An aspartate set in a helix, with an arginine and a valine about one turn further on, is the most distinctive residue of this site on the aspartic peptidase DDI1-type domain-containing protein of Dentipellis sp. KUC8613. The sequence shown may be one domain of that protein. All structures and binding effects described here are calculated, and only experiments could confirm them.

Target: MHRPLQAQIKGRRPPTAAAEHQCLSAYVTVHGLKVLALFDSGSTSESVTPDVARVAKLPLIELENPATLQLGCIGSKSKINHGAEVRVEFDTISDVQYLDIVNIDRYDMIIGTPFMYKHGISLDFEHRVIRIRG

Starting design, a 68-residue minibinder: QEEEEEEEEYFEQFEKRFVELAKEEDPDFKDKEELLKILFRKYFELRRSGKIKHITFSEFLRKWKESQ

Here is the predicted structure of the unmutated complex.
């Protein structure tokens, strides 16, 4: 048995600052299609939307065992029935990458920790840049 | 200026591909390119702002047709 959260007072959410507090994103090429990718240290896999899969004509893989993807930065869960293994290009990186096909809000793609670890990517929020090996 | 050019290229790439796909998938849109561009811009803006979620352009078009 668990208890719901109870509050004694009501308040207003503090205002959210605009540009300097936004997530880090950049354009990435997936199977020849330029997409807007969120670089998300809270996600442990890479994914693209069904729209991307359809318009880029990704060669689809139907997963034998559907999985649940947890998108940490977005805070949502998605059931994964399909994937694709395609070339992903970002700056000096060109690599064949497995991508889950899932619904994503506001972005076309999520780049998670495996890709960032593999390619030495770091996120610099102070300067708002995505650094590769440096 | 370079960021504006990249964003415009990105949008135009998606617009072109989604419009062509819509014409291929639904004969009712075969000769409706300008309408599709208008609807895609609306869809794109709603997706980017988060006002619609988990809906493809094809599903957006289907709902639009039902509302006519």

The site comprises the target's helical D51, R54 and V55, its strand residues Y27 and L33 to L36, and a loop from N103 to D108. The binder's first helix lies across the strands and helix, while its second helix and the following loop meet the target's loop. Mutations are always in the binder. Each variant is built on and compared with the reference, the best design so far.

## Variant 1

Q1S+F18W is predicted to improve binding. In the binder's first helix, F18 packs against target D51 and V55, and the larger tryptophan also reaches target R54. A broad indole ring suits an arginine side chain, which may explain the gain. Position 1 makes no steady contact as either residue. Elsewhere, binder H54 gains a backbone hydrogen bond to target D105, while packing on target N103 and that of binder T56 on target D51 are lost. Both mutations carry forward.

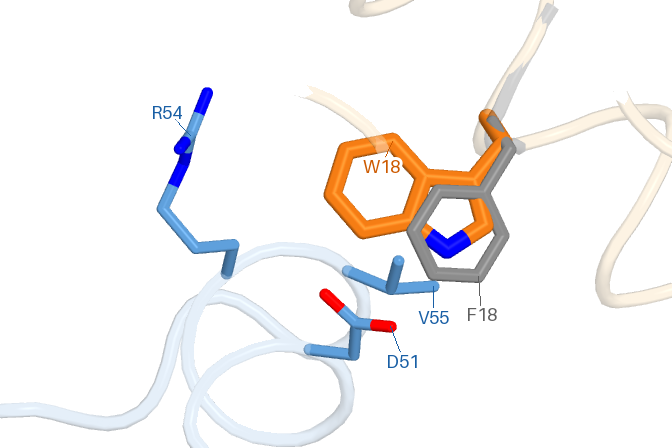
F18W beside target D51, R54 and V55, with the old side chain gray, the new one orange and target residues blue. Here and below, any dashes link polar atoms that lie close in one sampled model; a bond that most other predictions lack is treated as absent in the text.

## Variant 2

With I55M+S58P, predicted affinity increases. Binder position 55, in a loop, only grazes target N103 before and after. In the third helix, proline gives up the serine's hydrogen bond to target R54 and lies lightly against D51 and R54. Binder T56 regains its packing on target D51, and the backbone of binder H54 bonds to target N103, although binder R48 loses a bond to target R106. Proline may steady the start of this helix, but its effect is not isolated. This variant becomes the reference.

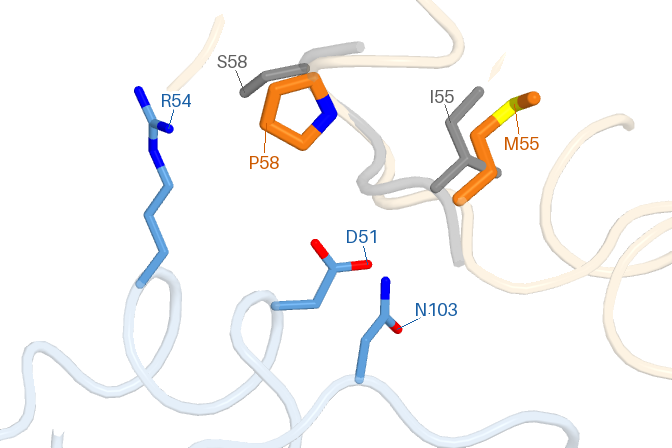
S58P and I55M with target D51, R54 and N103.

## Variant 3

E15R+L21V is strongly disfavored by the calculation. Position 15 has no steady target contact with either charge. Binder L21 packs on target R54 and V55, whereas the shorter valine hardly reaches R54 and leaves V55. Binder R47 also trades its links to target Y107 and D108 for a salt bridge with D51. Lost nonpolar coverage of the target helix is a plausible cause, and the reference is unchanged.

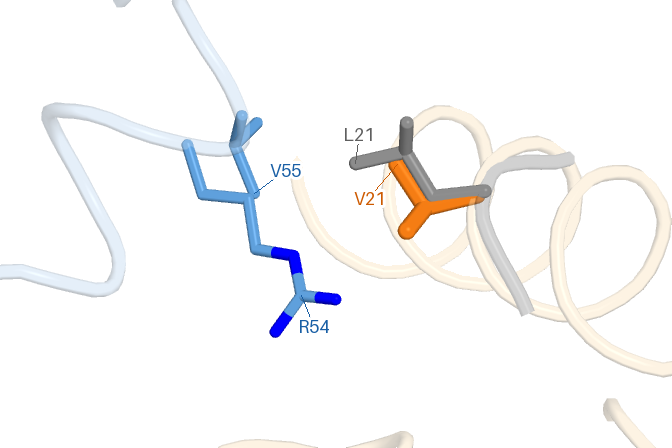
L21V with target R54 and V55.

## Variant 4

Predicted affinity decreases with F14M+L21V. Binder F14, in the first helix, spans target L33 and V55, but methionine here touches only L33. V21 again falls short, so both positions withdraw from target V55. Binder Y10 also loses its packing on target L36. The recurring valine is a suspect, though the two mutations cannot be separated, and neither is retained.

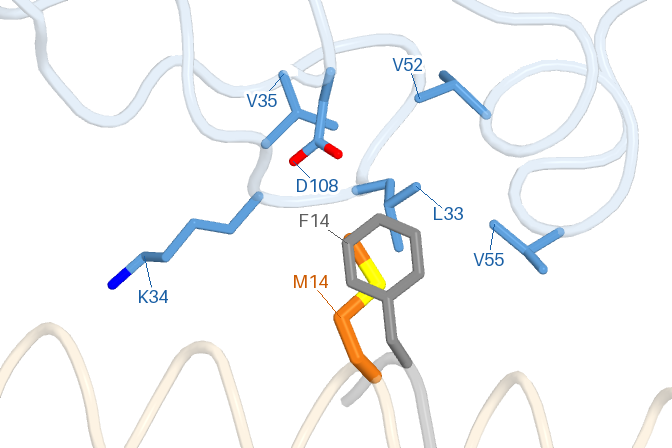
F14M with target L33, V35 and V55 among the surrounding residues.

## Variant 5

R17A+L21V is predicted to impair binding severely. Alanine at binder position 17 keeps the arginine's contact with target V55, but removes a long, charged side chain from the first helix. V21 shows the same weak contact with target R54 as before. Every variant containing L21V has lost ground, which suggests that leucine's reach matters. The reference stands.

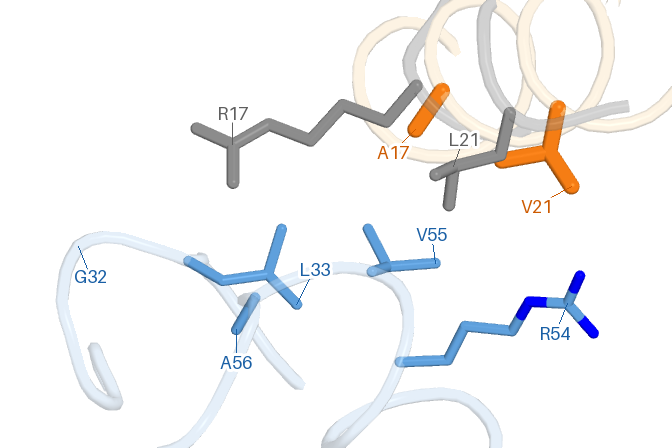
R17A and L21V with target L33, R54 and V55.

## Variant 6

R17A+H54G is inferior by the score. Binder A17 again touches target V55. In the binder's loop, H54 packs on target D105 and makes backbone hydrogen bonds to N103 and D105, of which glycine keeps only the D105 bond. Either the reduced loop contact or the missing arginine could be responsible, and the pair is dropped.

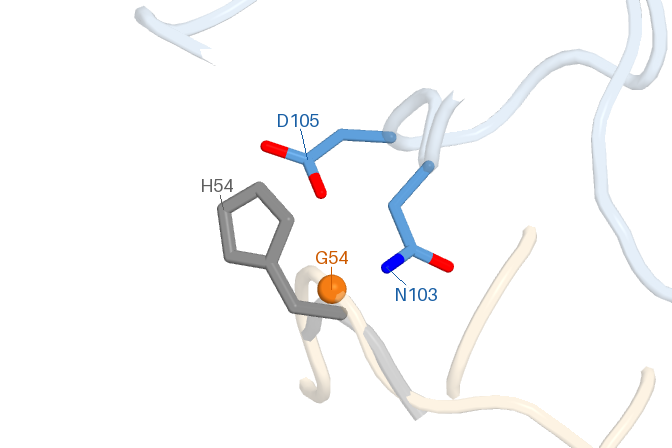
H54G with target N103 and D105.

## Variant 7

The calculation heavily disfavors E6W+Q13F. In the reference, binder E6 packs on target Y27 and forms a salt bridge with K34, while binder Q13 packs on target L33 and K34 and hydrogen-bonds to the K34 backbone. The variant cannot be placed reliably on the target, so its contacts are unknown. These aromatic side chains cannot reproduce the polar pairings, which may be the difficulty. The reference is kept.

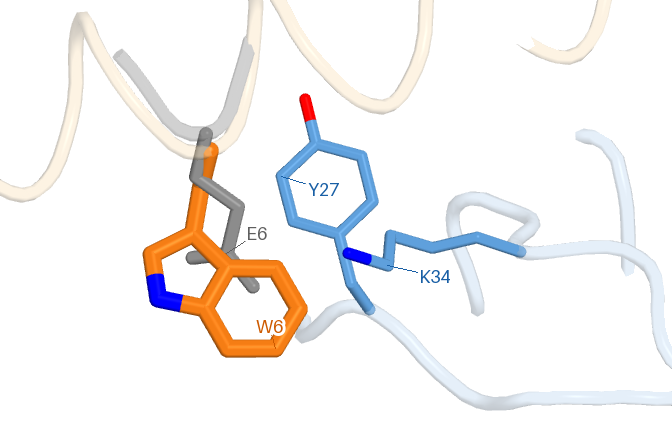
E6W with target Y27 and K34.

## Variant 8

E7K+P58K is predicted to be harmful. Binder position 7 only brushes target Y27 as either glutamate or lysine. K58 replaces the proline's light contact with a positive charge near target R54. Repulsion is possible, but so are effects of losing proline or reversing the charge at position 7, and the contacts do not distinguish them. Neither mutation carries forward.

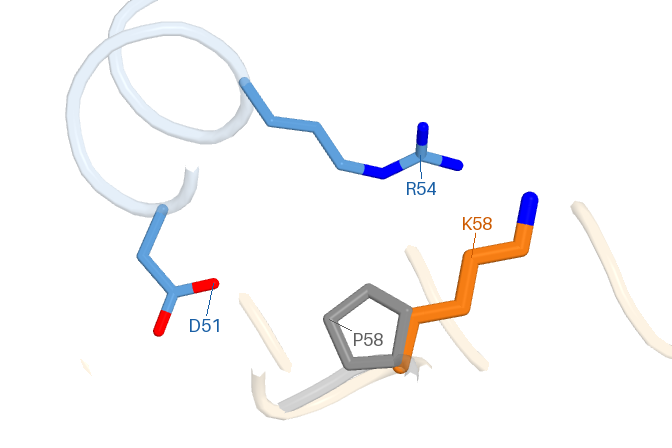
P58K with target D51 and R54.

## Variant 9

For T56S+F57Y, predicted affinity decreases sharply. Binder T56 packs on target P50 and D51, while serine, lacking the methyl group, only skims D51 and R54. The backbone hydrogen bond from binder F57 to target D51 disappears with tyrosine. Binder R47 also leaves target I104, Y107 and D108 for D51. These small chemical changes appear to disturb the arrangement around the aspartate, and the reference remains.

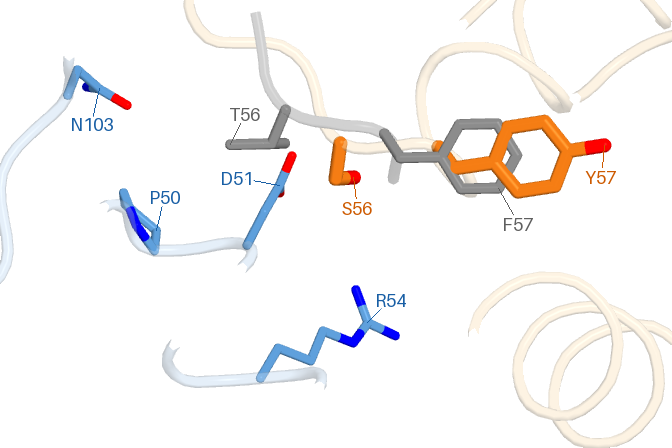
T56S and F57Y with target P50, D51, R54 and N103.

## Variant 10

E6A+Y10F is far inferior by the score. Alanine keeps contact with target Y27 but loses the salt bridge to K34. Binder Y10 lies across target Y27, K34, V35 and L36 and hydrogen-bonds to D108. Phenylalanine has no hydroxyl for that bond and also loses K34 and L36. Binder Q13 releases target K34 as well. The polar groups probably hold the first helix in register on the strands, and both original residues stay.

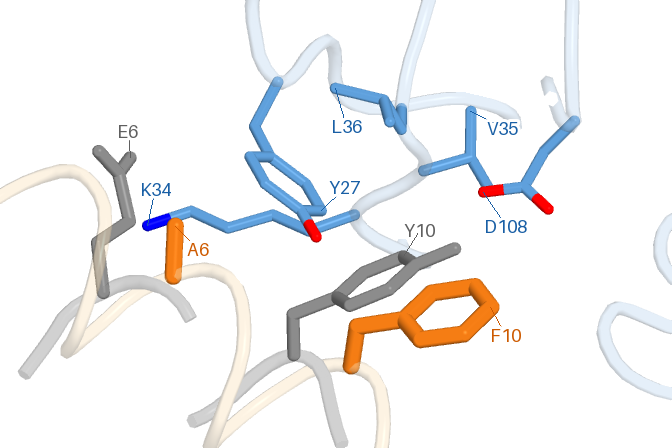
Y10F and E6A with target Y27, K34, V35, L36 and D108.

## Variant 11

Y10E+F14Y+M55Q+F57R is predicted to be very harmful. No dependable complex emerges, so only the former contacts can be described. Y10E replaces the ring covering the target strands with an acid, where target D108 could repel it. F14Y adds a hydroxyl to a ring resting on nonpolar target L33 and V55. The other mutations alter the binder's light contact with target N103 and the residue whose backbone bonds to target D51. No single cause can be assigned, and the reference is unchanged.

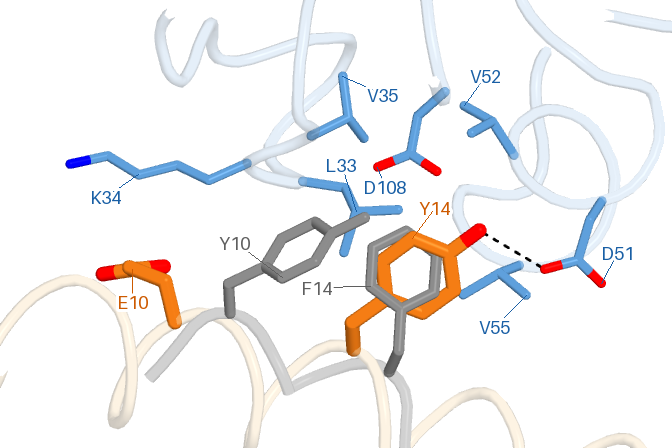
F14Y and Y10E with target L33, V35, V55 and D108 among the residues drawn.

## Variant 12

F14M+W18Y+D26Y+H54G is favored by the calculation. Binder Y18 gives up the tryptophan's contact with target R54, but keeps packing on D51 and V55 and adds a hydrogen bond to D51. Binder M14 now packs on target L33 and V35 instead of L33 and V55. Position 26 makes no steady contact before or after, and binder G54 loses the histidine's backbone bonds, only grazing target N103 and D105.

The new hydroxyl bond is an attractive explanation, although it is not isolated. F14M and H54G each appeared in a disfavored pair, so their effects may depend on context or have been masked by their partners. All four mutations enter the reference.

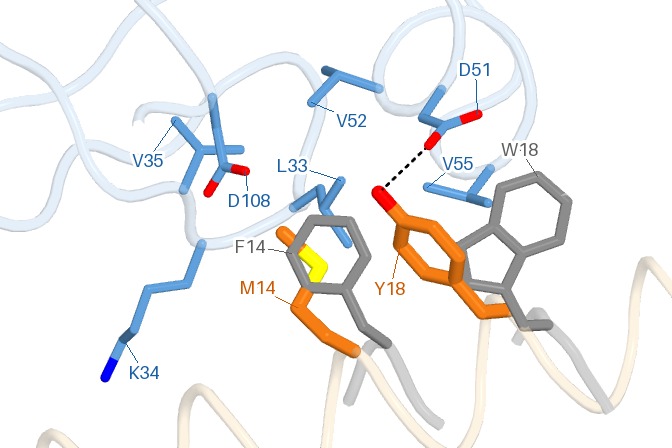
F14M and W18Y with target L33, V35, D51 and V55 among the residues drawn.

## Variant 13

Y10L+G54A is predicted to impair binding. Leucine packs on target L33 and V35, but abandons the tyrosine's contacts with Y27, K34 and L36 and its bond to D108. Binder E9 and Q13 also lose their hold on target K34. Binder A54 packs on target N103, I104 and D105 and makes a backbone bond to D105, yet this apparently does not offset the losses along the strand. The variant is discarded.

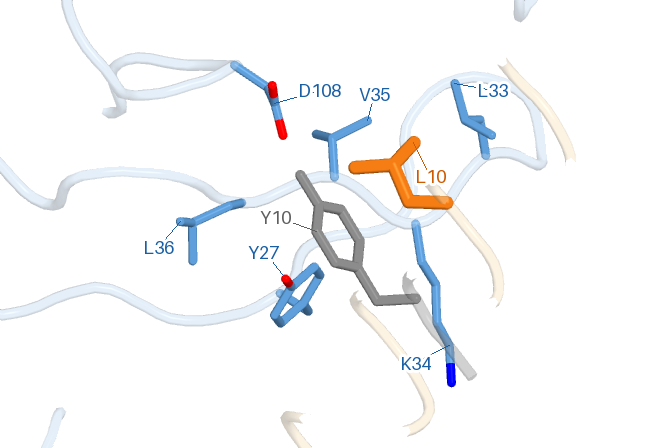
Y10L with target Y27, L33, K34, V35, L36 and D108.

## Variant 14

Predicted affinity decreases steeply with R17I+Y18K+R47N+R48H, and the binder's placement is uncertain. In the reference, binder R17 packs on target L33 and V55 and bonds to the V55 backbone, while binder Y18 bonds to target D51. In the second helix, R47 bonds to the backbone of target I104 and Y107, and the backbone of R48 bonds to target R106. Disturbing the helix and loop contacts together may be too much, even with a lysine that could pair with D51. The reference holds.

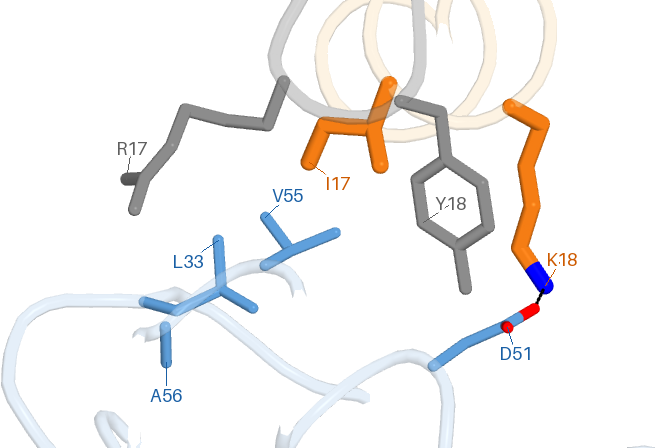
R17I and Y18K with target L33, D51, V55 and A56.

## Variant 15

Q13N+Y18F+L21I+R47G is markedly inferior by the score and yields no trustworthy binding geometry. Asparagine shortens the side chain that reaches the target K34 backbone, and phenylalanine removes the hydroxyl bonded to target D51. Isoleucine reshapes the contact with target R54 and V55, and glycine removes the side chain that reaches the target's loop. The starting design accommodates F18, so that residue alone is an unlikely explanation. None of these mutations is kept.

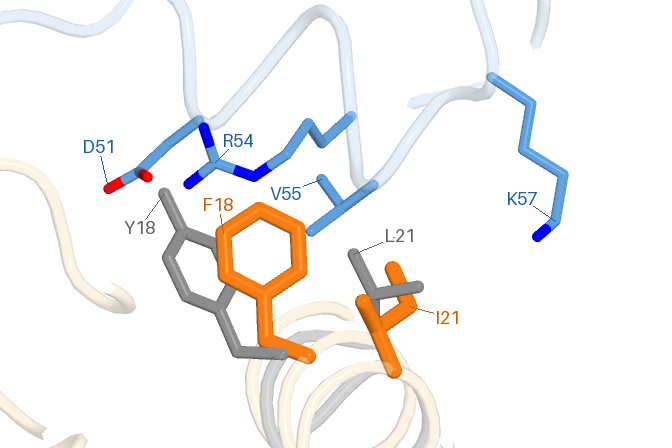
Y18F and L21I with target D51, R54, V55 and K57, with the variant laid onto the earlier design's pose.

## Variant 16

R48K+P58R is predicted to be harmless, scoring about level with the reference. Binder K48 loses the backbone bond to target R106 and retains only a light contact. Binder R58 replaces proline's packing on target R54 with a nearby like charge. The contacts do not explain why this costs so little, and they caution against blaming repulsion alone for variant 8. The reference is retained.

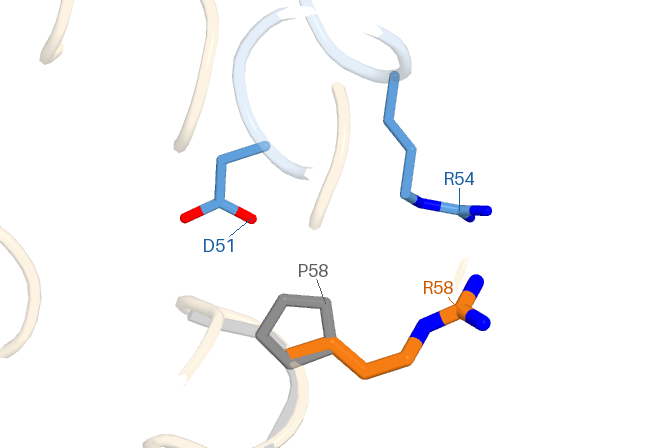
P58R with target D51 and R54.

## Final design

The best design overall is variant 12, which differs from the start by Q1S+F14M+F18Y+D26Y+H54G+I55M+S58P. It is far superior to the start by the score, and its interface is predicted with confidence.

Final sequence: SEEEEEEEEYFEQMEKRYVELAKEEYPDFKDKEELLKILFRKYFELRRSGKIKGMTFPEFLRKWKESQ

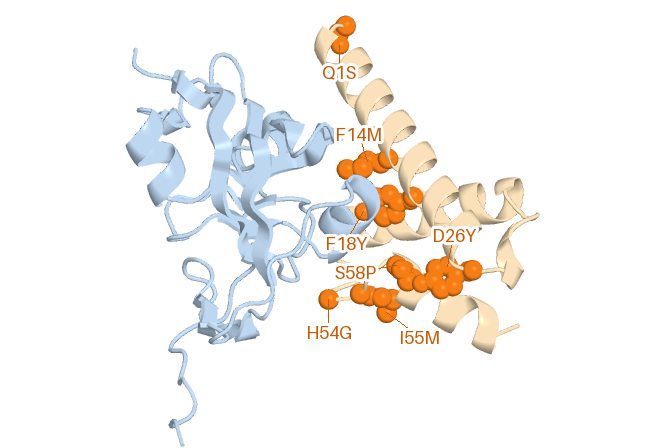
The final complex, with the target pale blue, the binder pale orange and side chains that differ from the start as orange spheres.

## What the target wants

Along the target strands, the predictions favor tyrosine at binder position 10, covering target Y27 and K34 to L36 while bonding to D108. Around it, binder glutamates 6 and 9 pair with the charge of target K34, and glutamine 13 reaches its backbone. Binder position 14 suits a nonpolar side chain against target L33, either methionine or phenylalanine.

On the target helix, they favor an aromatic residue at binder position 18, with tyrosine able to join binder Y43 and the F57 backbone in bonding to target D51. Binder T56 packs on that aspartate, while binder R17 and L21 cover target V55. Binder R47 supplies a long hydrogen-bond donor to the backbone of the target's loop. Binder positions 48, 54 and 58 appear more adaptable.

The predictions disfavor variants that replace binder Y10, strip the polar partners from target K34, shorten binder R17 or L21, replace binder R47, or alter binder T56 and F57 together. Because every variant combines mutations, these preferences are inferences from groups of changes.